Nanobody replacements against a YCII-related protein

The binder covers a mostly helical, largely nonpolar patch on a YCII-related domain-containing protein from Novosphingobium sp. AAP83. The binder is a nanobody, numbered sequentially along its chain rather than by an antibody convention.

Target sequence: MPPDLYVVIAENSAQAPQFLQSLGKAHSEHLAAGAEGVAIVQGGPYLDAEGAIGGGLLIFKSDSEAKVRQFMEQDPYFLAGAVVSLTIYPWRCLRGHPLGHEDMTLASRPQ

Starting binder: DVQLQASGGGSVQAGGSLRLSCVASQNISDMPMMGWYRQVPGSQRERVALIVDTIGTYAGSVEGRFTISRDNAKNSIYLQMNNLKPEDSAVYYCRALKGKHYWGQGTQVTVSS

In silico complex, binder last:
């Protein structure tokens, strides 16, 4: 069967810290909008040993690694040079359940 | 929609300087990212410089020679290009992000040896 999920590891460059705050909203909007054949399922930053953001781990619904890569290459962080590498694998979710809904329910969500 | 008007291109000998300007039709203080790309016929557009707030980032081939800046009062960004080389010859396009990406029409830069 063709894969319908892809995991992306986006490793931050040395320049990333200077962009995380100013581009954070644009980055979130880019991910939320998706593209034809690319939709985010789950994502968030991973941290280094000092607790700073080391990069992003993202899971996309898509039938094409190329579409996922093209989408990530238009991400504001990537465009600014905040990403040193994109590693993309087809992925299967065999264990666990989505997280993040609990934060949205507990936080000051708009409605 | 955002309209972007680029200007300042022209012909110059190697080692010379040019300053490109890009004027936006809307307030650039609301735009998280703006910048310059260039394209040689038959190639894809390549990033030259981007500005995020006050921080400029550059392609390796132009670092140390080009400086991007912004003036929110004039709704403009600029690209100061020093020590120009023949390989810098291209059409230069400005780009802005506001919800989506907008492009200017381009301005020709020609550097002769």
């Amino acid at each position: 069967m063709p894969p319908d999920l892809y995991v992306v590891i986006a490793e931050n460059s040395a320049q990333a810290p200077q962009f995380l705050q100013s581009l954070g909203k644009a980055h979130s909007e880019h991910l939320a909008a998706g593209a034809e054949g690319v939709a985010i399922v789950q994502g968030g930053p991973y941290l280094d040993a000092e607790g700073a953001i080391g990069g992003g781990l993202l899971i996309f619904k898509s039938d094409s690694e190329a579409k996922v890569r093209q989408f990530m290459e238009q991400d504001p962080y990537f465009l600014a040079g905040a990403v040193v590498s994109l590693t993309i694998y087809p992925w299967r979710c065999l264990r666990g359940h989505p997280l993040g809904h609990e934060d949205m329910t507990l936080a000051s969500r708009p409605q | 929609d955002v309209q972007l008007q680029a200007s300042g291109g022209g012909s110059v000998q190697a080692g010379g300087s040019l300053r490109l300007s890009c004027v936006a039709s809307q307030n650039i203080s609301d735009m998280p990212m703006m910048g310059w790309y260039r394209q040689v016929p038959g190639s894809q557009r390549e990033r030259v410089a981007l500005i995020v707030d006050t921080i400029g980032t550059y392609a390796g081939s132009v670092e140390g020679r080009f400086t991007i800046s912004r003036d929110n009062a004039k709704n403009s960004i600029y690209l100061q290009m020093n020590n120009l080389k023949p390989e810098d010859s291209a059409v230069y396009y400005c780009r802005a992000l506001k919800g989506k990406h907008y492009w200017g029409q381009g301005t020709q830069v020609t550097v002769s040896s």

Every structure and outcome here comes from computation, and no affinity has been measured. Each step makes one replacement in the best design so far and is judged against that design.

1. Binder Pro32, in CDR1, rests against target Ala26. Does changing proline 32 to phenylalanine push predicted affinity up or down? Result: Down, and far. No reliable binding arrangement emerges. The large ring may not fit, or the loop may need proline's rigidity.

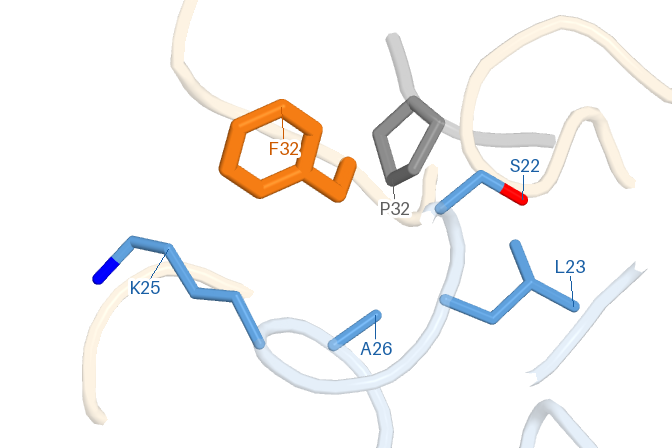
Proline 32 to phenylalanine near target Ser22, Leu23 and Ala26, with the old side chain gray, the new one orange and target residues blue. Each close-up shows one of several predicted models, with close polar atoms joined by dashes; the text follows the consensus of the predictions, so the two can differ.

2. Binder Leu97, in CDR3, touches target Pro76. Does leucine 97 to alanine make a weaker binder? Result: Yes, much weaker by prediction. The complex cannot be modelled with confidence. A lone methyl group is probably too short to cover Pro76.

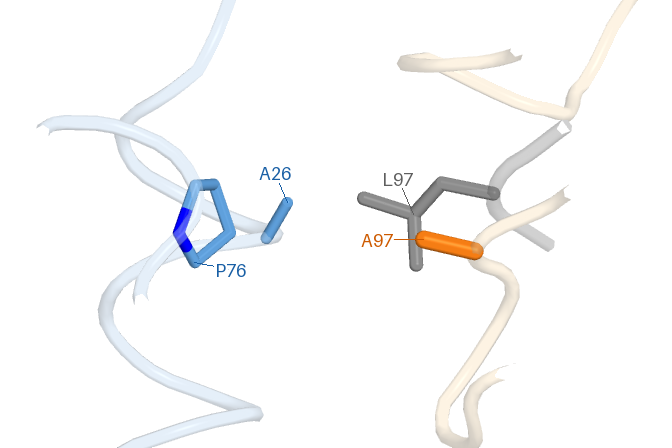
Leucine 97 to alanine, with target Ala26 and Pro76.

3. Binder Pro32 still sits against target Ala26. In which direction does proline 32 to leucine shift affinity? Result: Predicted affinity drops sharply, and the binder's placement is uncertain. Two larger nonpolar residues fare badly here, suggesting that proline's compactness or backbone restraint matters.

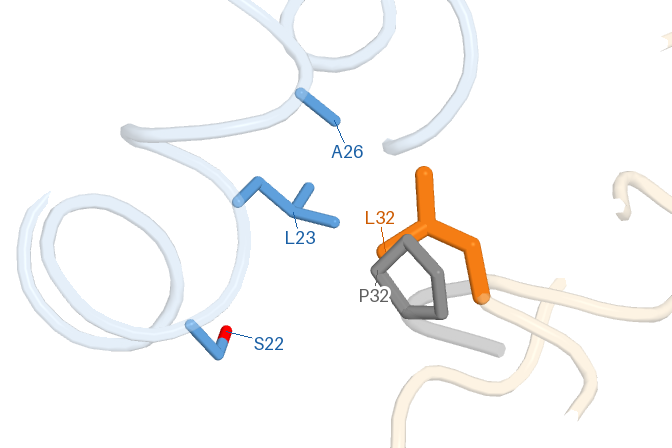
Proline 32 to leucine, with target Ser22, Leu23 and Ala26.

4. Binder Ile55, in CDR2, lies against target Gln18 and Phe19. Does isoleucine 55 to proline give tighter binding? Result: No, binding is predicted to be looser. No dependable structure of the complex results. Proline may bend the loop while removing a branched side chain suited to Phe19.

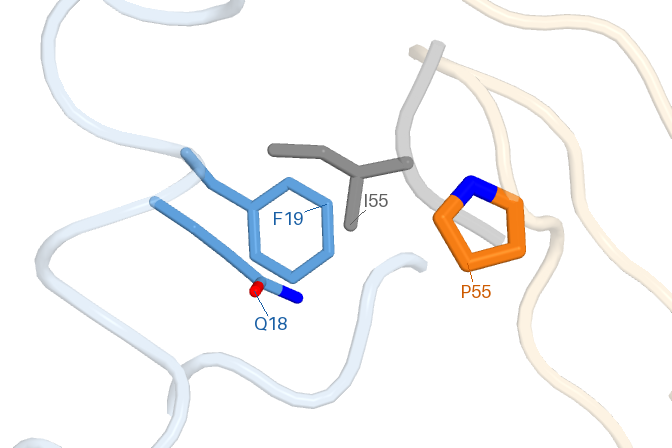
Isoleucine 55 to proline, with target Gln18 and Phe19.

5. Binder Leu50, in CDR2, meets target Leu79. Is the version with leucine 50 to proline a better binder? Result: No, it is predicted to be poorer. How it docks is unclear. Proline probably gives up the nonpolar contact between the two leucines and may also disturb the backbone.

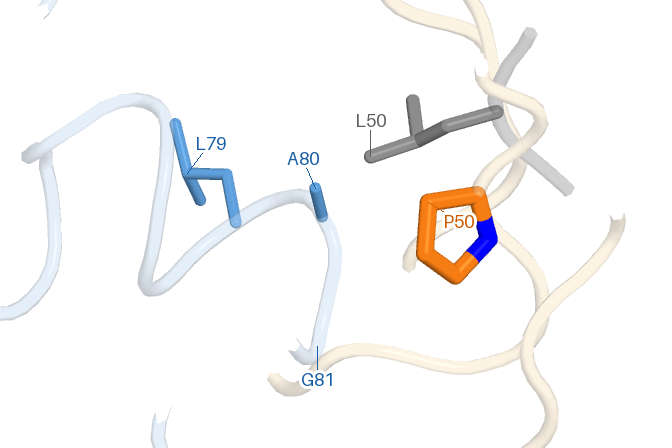
Leucine 50 to proline, with target Leu79, Ala80 and Gly81.

6. Binder Met33, in CDR1, nestles among target Leu23, Pro76, Leu79 and Ala80. Is binding increased, decreased or unchanged by methionine 33 to phenylalanine? Result: Greatly decreased, in the prediction. The modelling settles on no convincing complex. Flexible methionine can presumably follow a crowded surface that a rigid ring cannot.

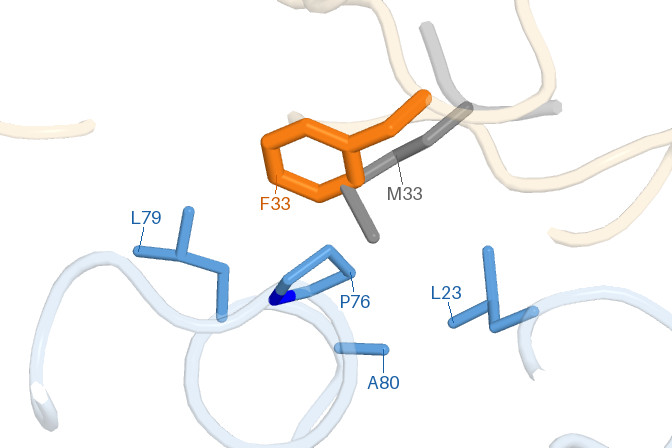
Methionine 33 to phenylalanine, with target Leu23, Pro76, Leu79 and Ala80.

7. Binder Val52, in CDR2, touches target Phe19 and Leu23. Would you expect valine 52 to threonine to move affinity up or down? Result: Down, as computed, with no trustworthy binding geometry. Threonine has nearly valine's shape, so the likely cost is placing a hydroxyl against two nonpolar side chains.

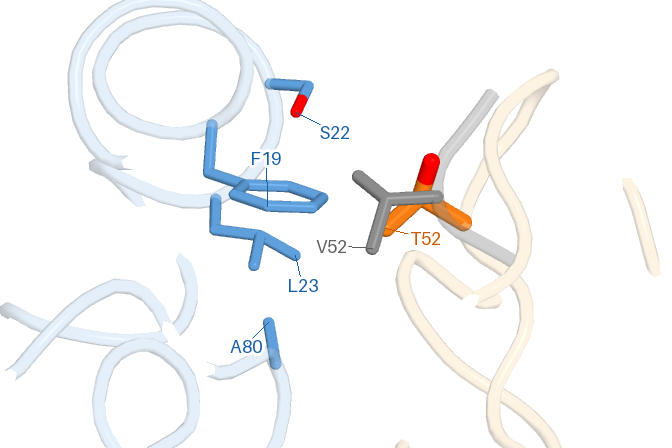
Valine 52 to threonine, with target Phe19, Ser22, Leu23 and Ala80.

8. Binder Leu97 remains against target Pro76. Does leucine 97 to arginine weaken binding? Result: Yes, the predicted weakening is large. The binder finds no well-defined position. Arginine has the length that alanine lacks, but its charged tip probably suits this contact poorly.

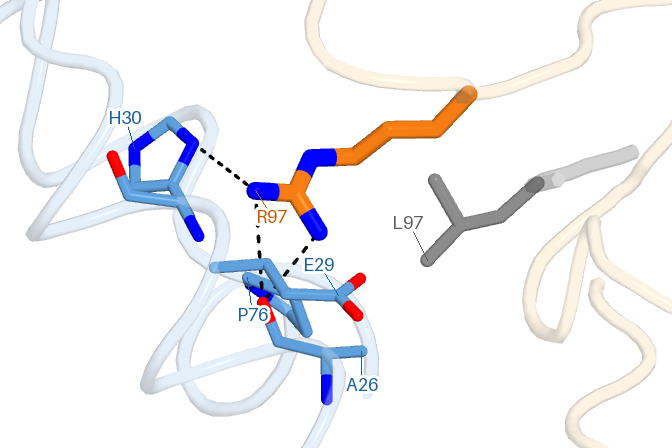
Leucine 97 to arginine, with target Ala26, Glu29, His30 and Pro76.

9. Binder Thr57, in CDR2, touches target Phe19 and hydrogen-bonds to the backbone of target Ala80. Which way does threonine 57 to valine shift affinity? Result: Upward, by prediction, and Val57 is carried forward. The hydrogen bond disappears while the Phe19 contact stays. A fully nonpolar side chain beside that ring seems to be worth more than the bond.

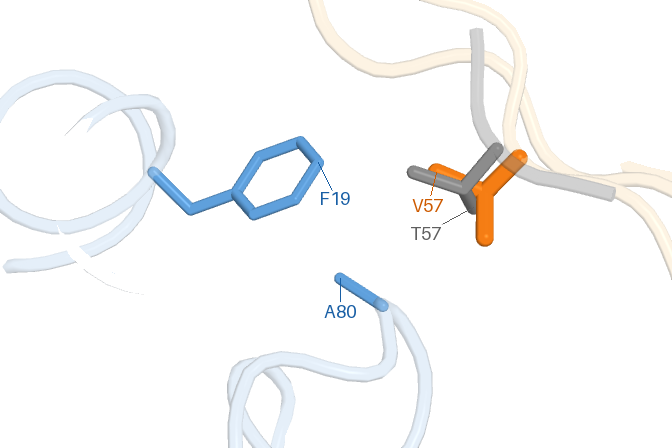
Threonine 57 to valine, with target Phe19 and Ala80.

10. Binder His101, in CDR3, only grazes target Gln74 and Leu79. Does histidine 101 to tyrosine bind more tightly than the best design so far? Result: Yes, it is modelled as tighter, and Tyr101 is kept. Tyrosine packs against both residues and hydrogen-bonds to the Gln74 backbone, although binder Met33 loses touch with target Leu23. The longer aromatic side chain probably closes a gap that histidine leaves open.

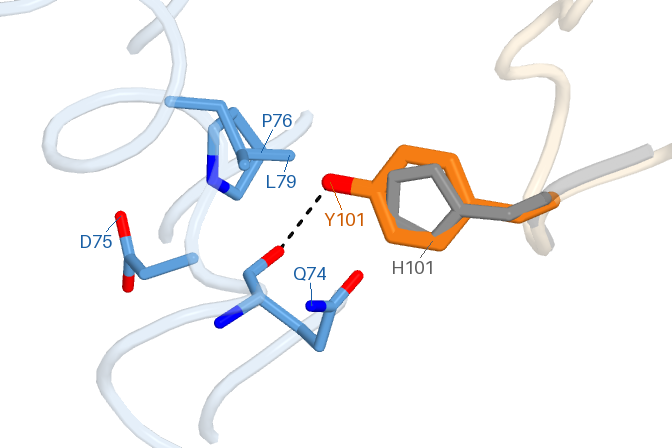
Histidine 101 to tyrosine, with target Gln74, Asp75, Pro76 and Leu79.

11. Binder Leu97 has target Pro76 as its partner. Does leucine 97 to phenylalanine make a better binder? Result: Yes, a better one by prediction, and Phe97 joins the design. The ring keeps Pro76 and also reaches target Ala26, Glu29 and His30. Its broad, uncharged face likely helps by bridging two helical stretches of the target.

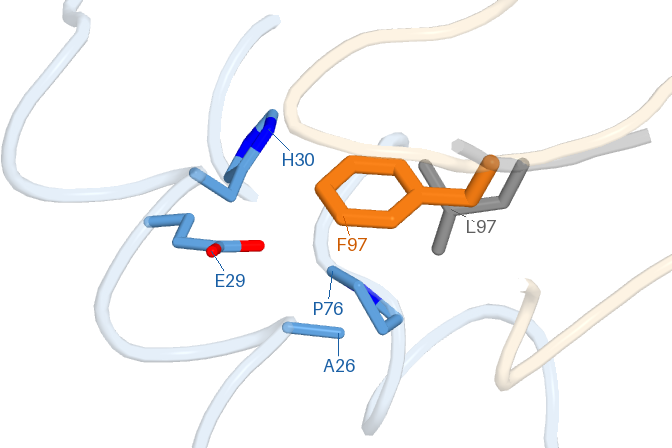
Leucine 97 to phenylalanine, with target Ala26, Glu29, His30 and Pro76.

12. Binder Leu50 leans on target Leu79. Is binding increased, decreased or unchanged by leucine 50 to glutamate? Result: Predicted binding is greatly decreased, and no credible docked structure appears. Burying a negative charge against leucine is probably costly. Together with the proline variant, this points to a need for leucine-like nonpolar bulk.

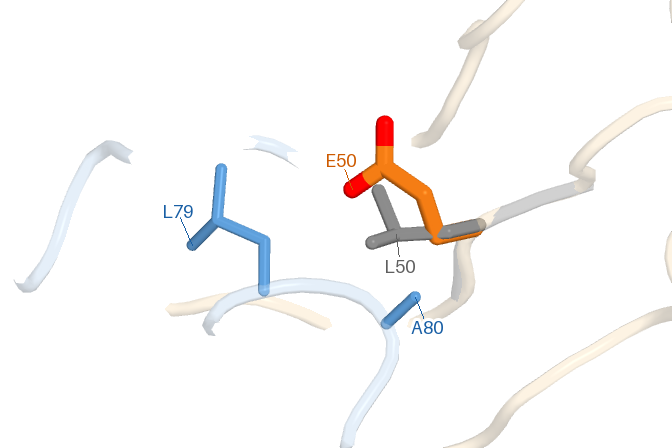
Leucine 50 to glutamate, laid onto the earlier design's pose, with target Leu79 and Ala80.

13. Binder Phe97 spans target Ala26, Glu29, His30 and Pro76. Does phenylalanine 97 to isoleucine send affinity up or down? Result: Down, according to the prediction. Isoleucine merely brushes Ala26 and Pro76, and binder Pro32 also loses its contact with Ala26. Being nonpolar is apparently not enough without the ring's reach.

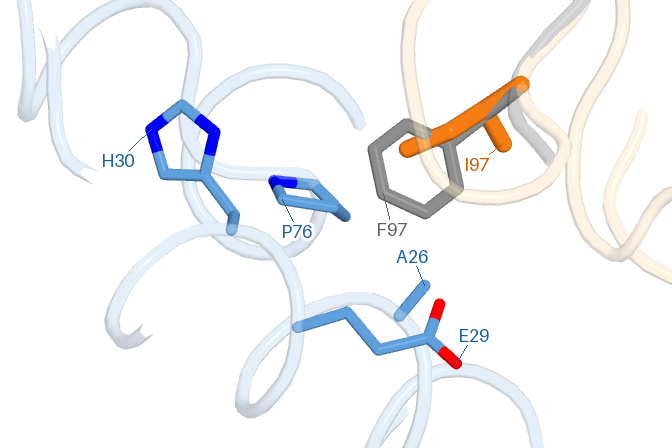
Phenylalanine 97 to isoleucine, with target Ala26, Glu29, His30 and Pro76.

14. Binder Ile55 covers target Gln18 and Phe19. Does isoleucine 55 to arginine make a weaker binder? Result: Yes, it is predicted to be weaker. Arginine keeps both contacts and adds a hydrogen bond to Gln18, so the contacts alone do not explain the drop. A long, charged side chain may cost more to hold in place than isoleucine does.

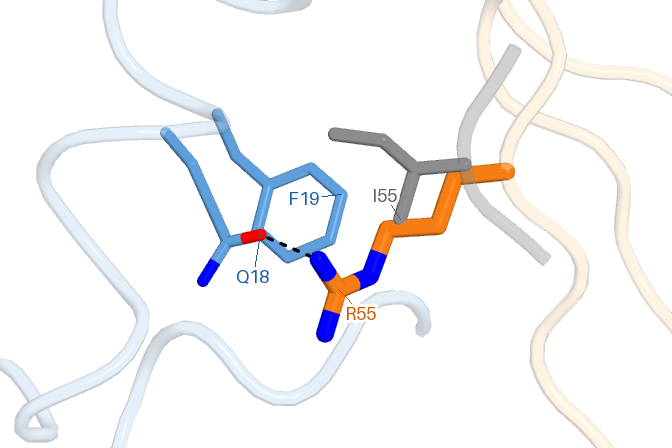
Isoleucine 55 to arginine, with target Gln18 and Phe19.

15. Binder Tyr101 packs against target Gln74 and Leu79 and bonds to the Gln74 backbone. In which direction does tyrosine 101 to lysine shift affinity? Result: Steeply downward, as computed. Lysine still touches Gln74 and gains a hydrogen bond to target His30, but it loses Leu79 and the backbone bond. Binder Phe97 also parts from target Ala26. The new bond apparently cannot make up for the lost aromatic packing.

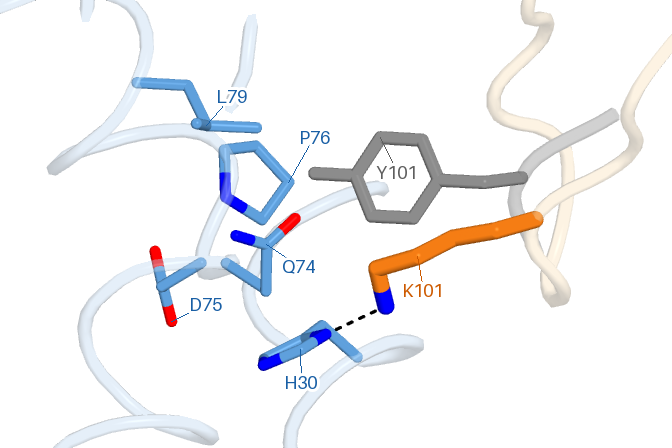
Tyrosine 101 to lysine, with target His30, Gln74, Asp75, Pro76 and Leu79.

16. Binder Val57 sits against target Phe19. Does valine 57 to alanine give tighter binding? Result: No, predicted binding is looser. Alanine loses Phe19 and makes only slight contact with target Ala80. Considering threonine too, this position seems to need both nonpolar character and enough size to reach the ring.

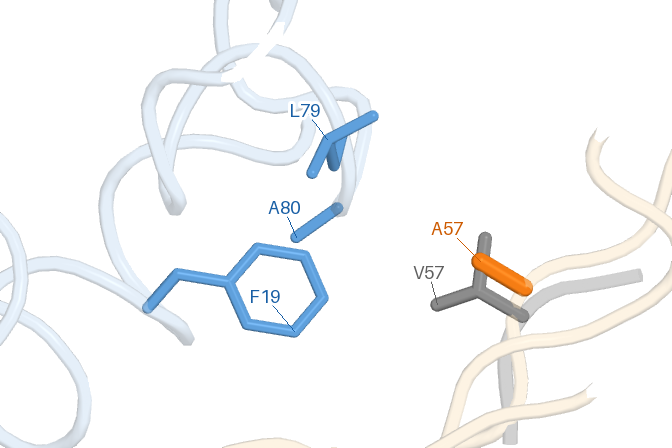
Valine 57 to alanine, with target Phe19, Leu79 and Ala80.

The best design overall comes from step 11 and carries three replacements: threonine 57 to valine, histidine 101 to tyrosine and leucine 97 to phenylalanine. It is predicted to bind far better than the starting design, with moderate confidence in the modelled interface.

Final binder: DVQLQASGGGSVQAGGSLRLSCVASQNISDMPMMGWYRQVPGSQRERVALIVDTIGVYAGSVEGRFTISRDNAKNSIYLQMNNLKPEDSAVYYCRAFKGKYYWGQGTQVTVSS

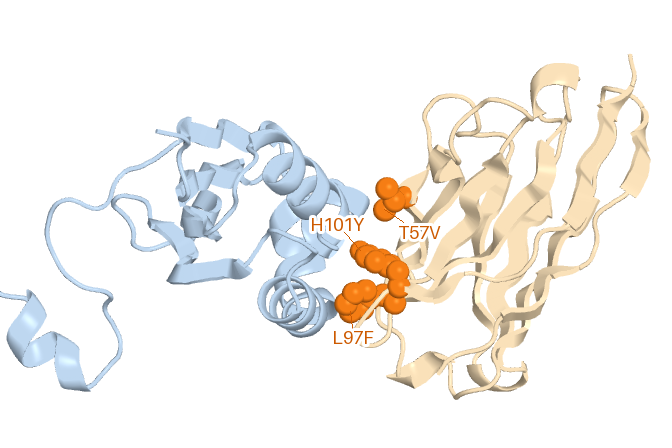
The final complex, with the target pale blue, the binder pale orange and the side chains that differ from the start as orange spheres.

What does this target want from a binder? The predictions favor closely fitted nonpolar side chains. In CDR2, that means Val52, Ile55 and Val57 around target Phe19, and Leu50 against target Leu79. In CDR1, they favor compact Pro32 at target Ala26 and flexible Met33 at target Pro76 and Leu79. In CDR3, they favor aromatic rings: Phe97 reaching from target Pro76 to Ala26, Glu29 and His30, and Tyr101 against target Gln74 and Leu79. Binder Arg95 hydrogen-bonds to target Gln74, and framework Arg47 to the backbone of target Leu79, but neither is tested by replacement.

The predictions argue against the larger side chains tried at binder positions 32 and 33, proline at 50 or 55, a hydroxyl at 52 or 57, and smaller side chains at 57 or 97. The charged residues tried at 50, 55, 97 and 101 all lower predicted affinity, even where they add a hydrogen bond.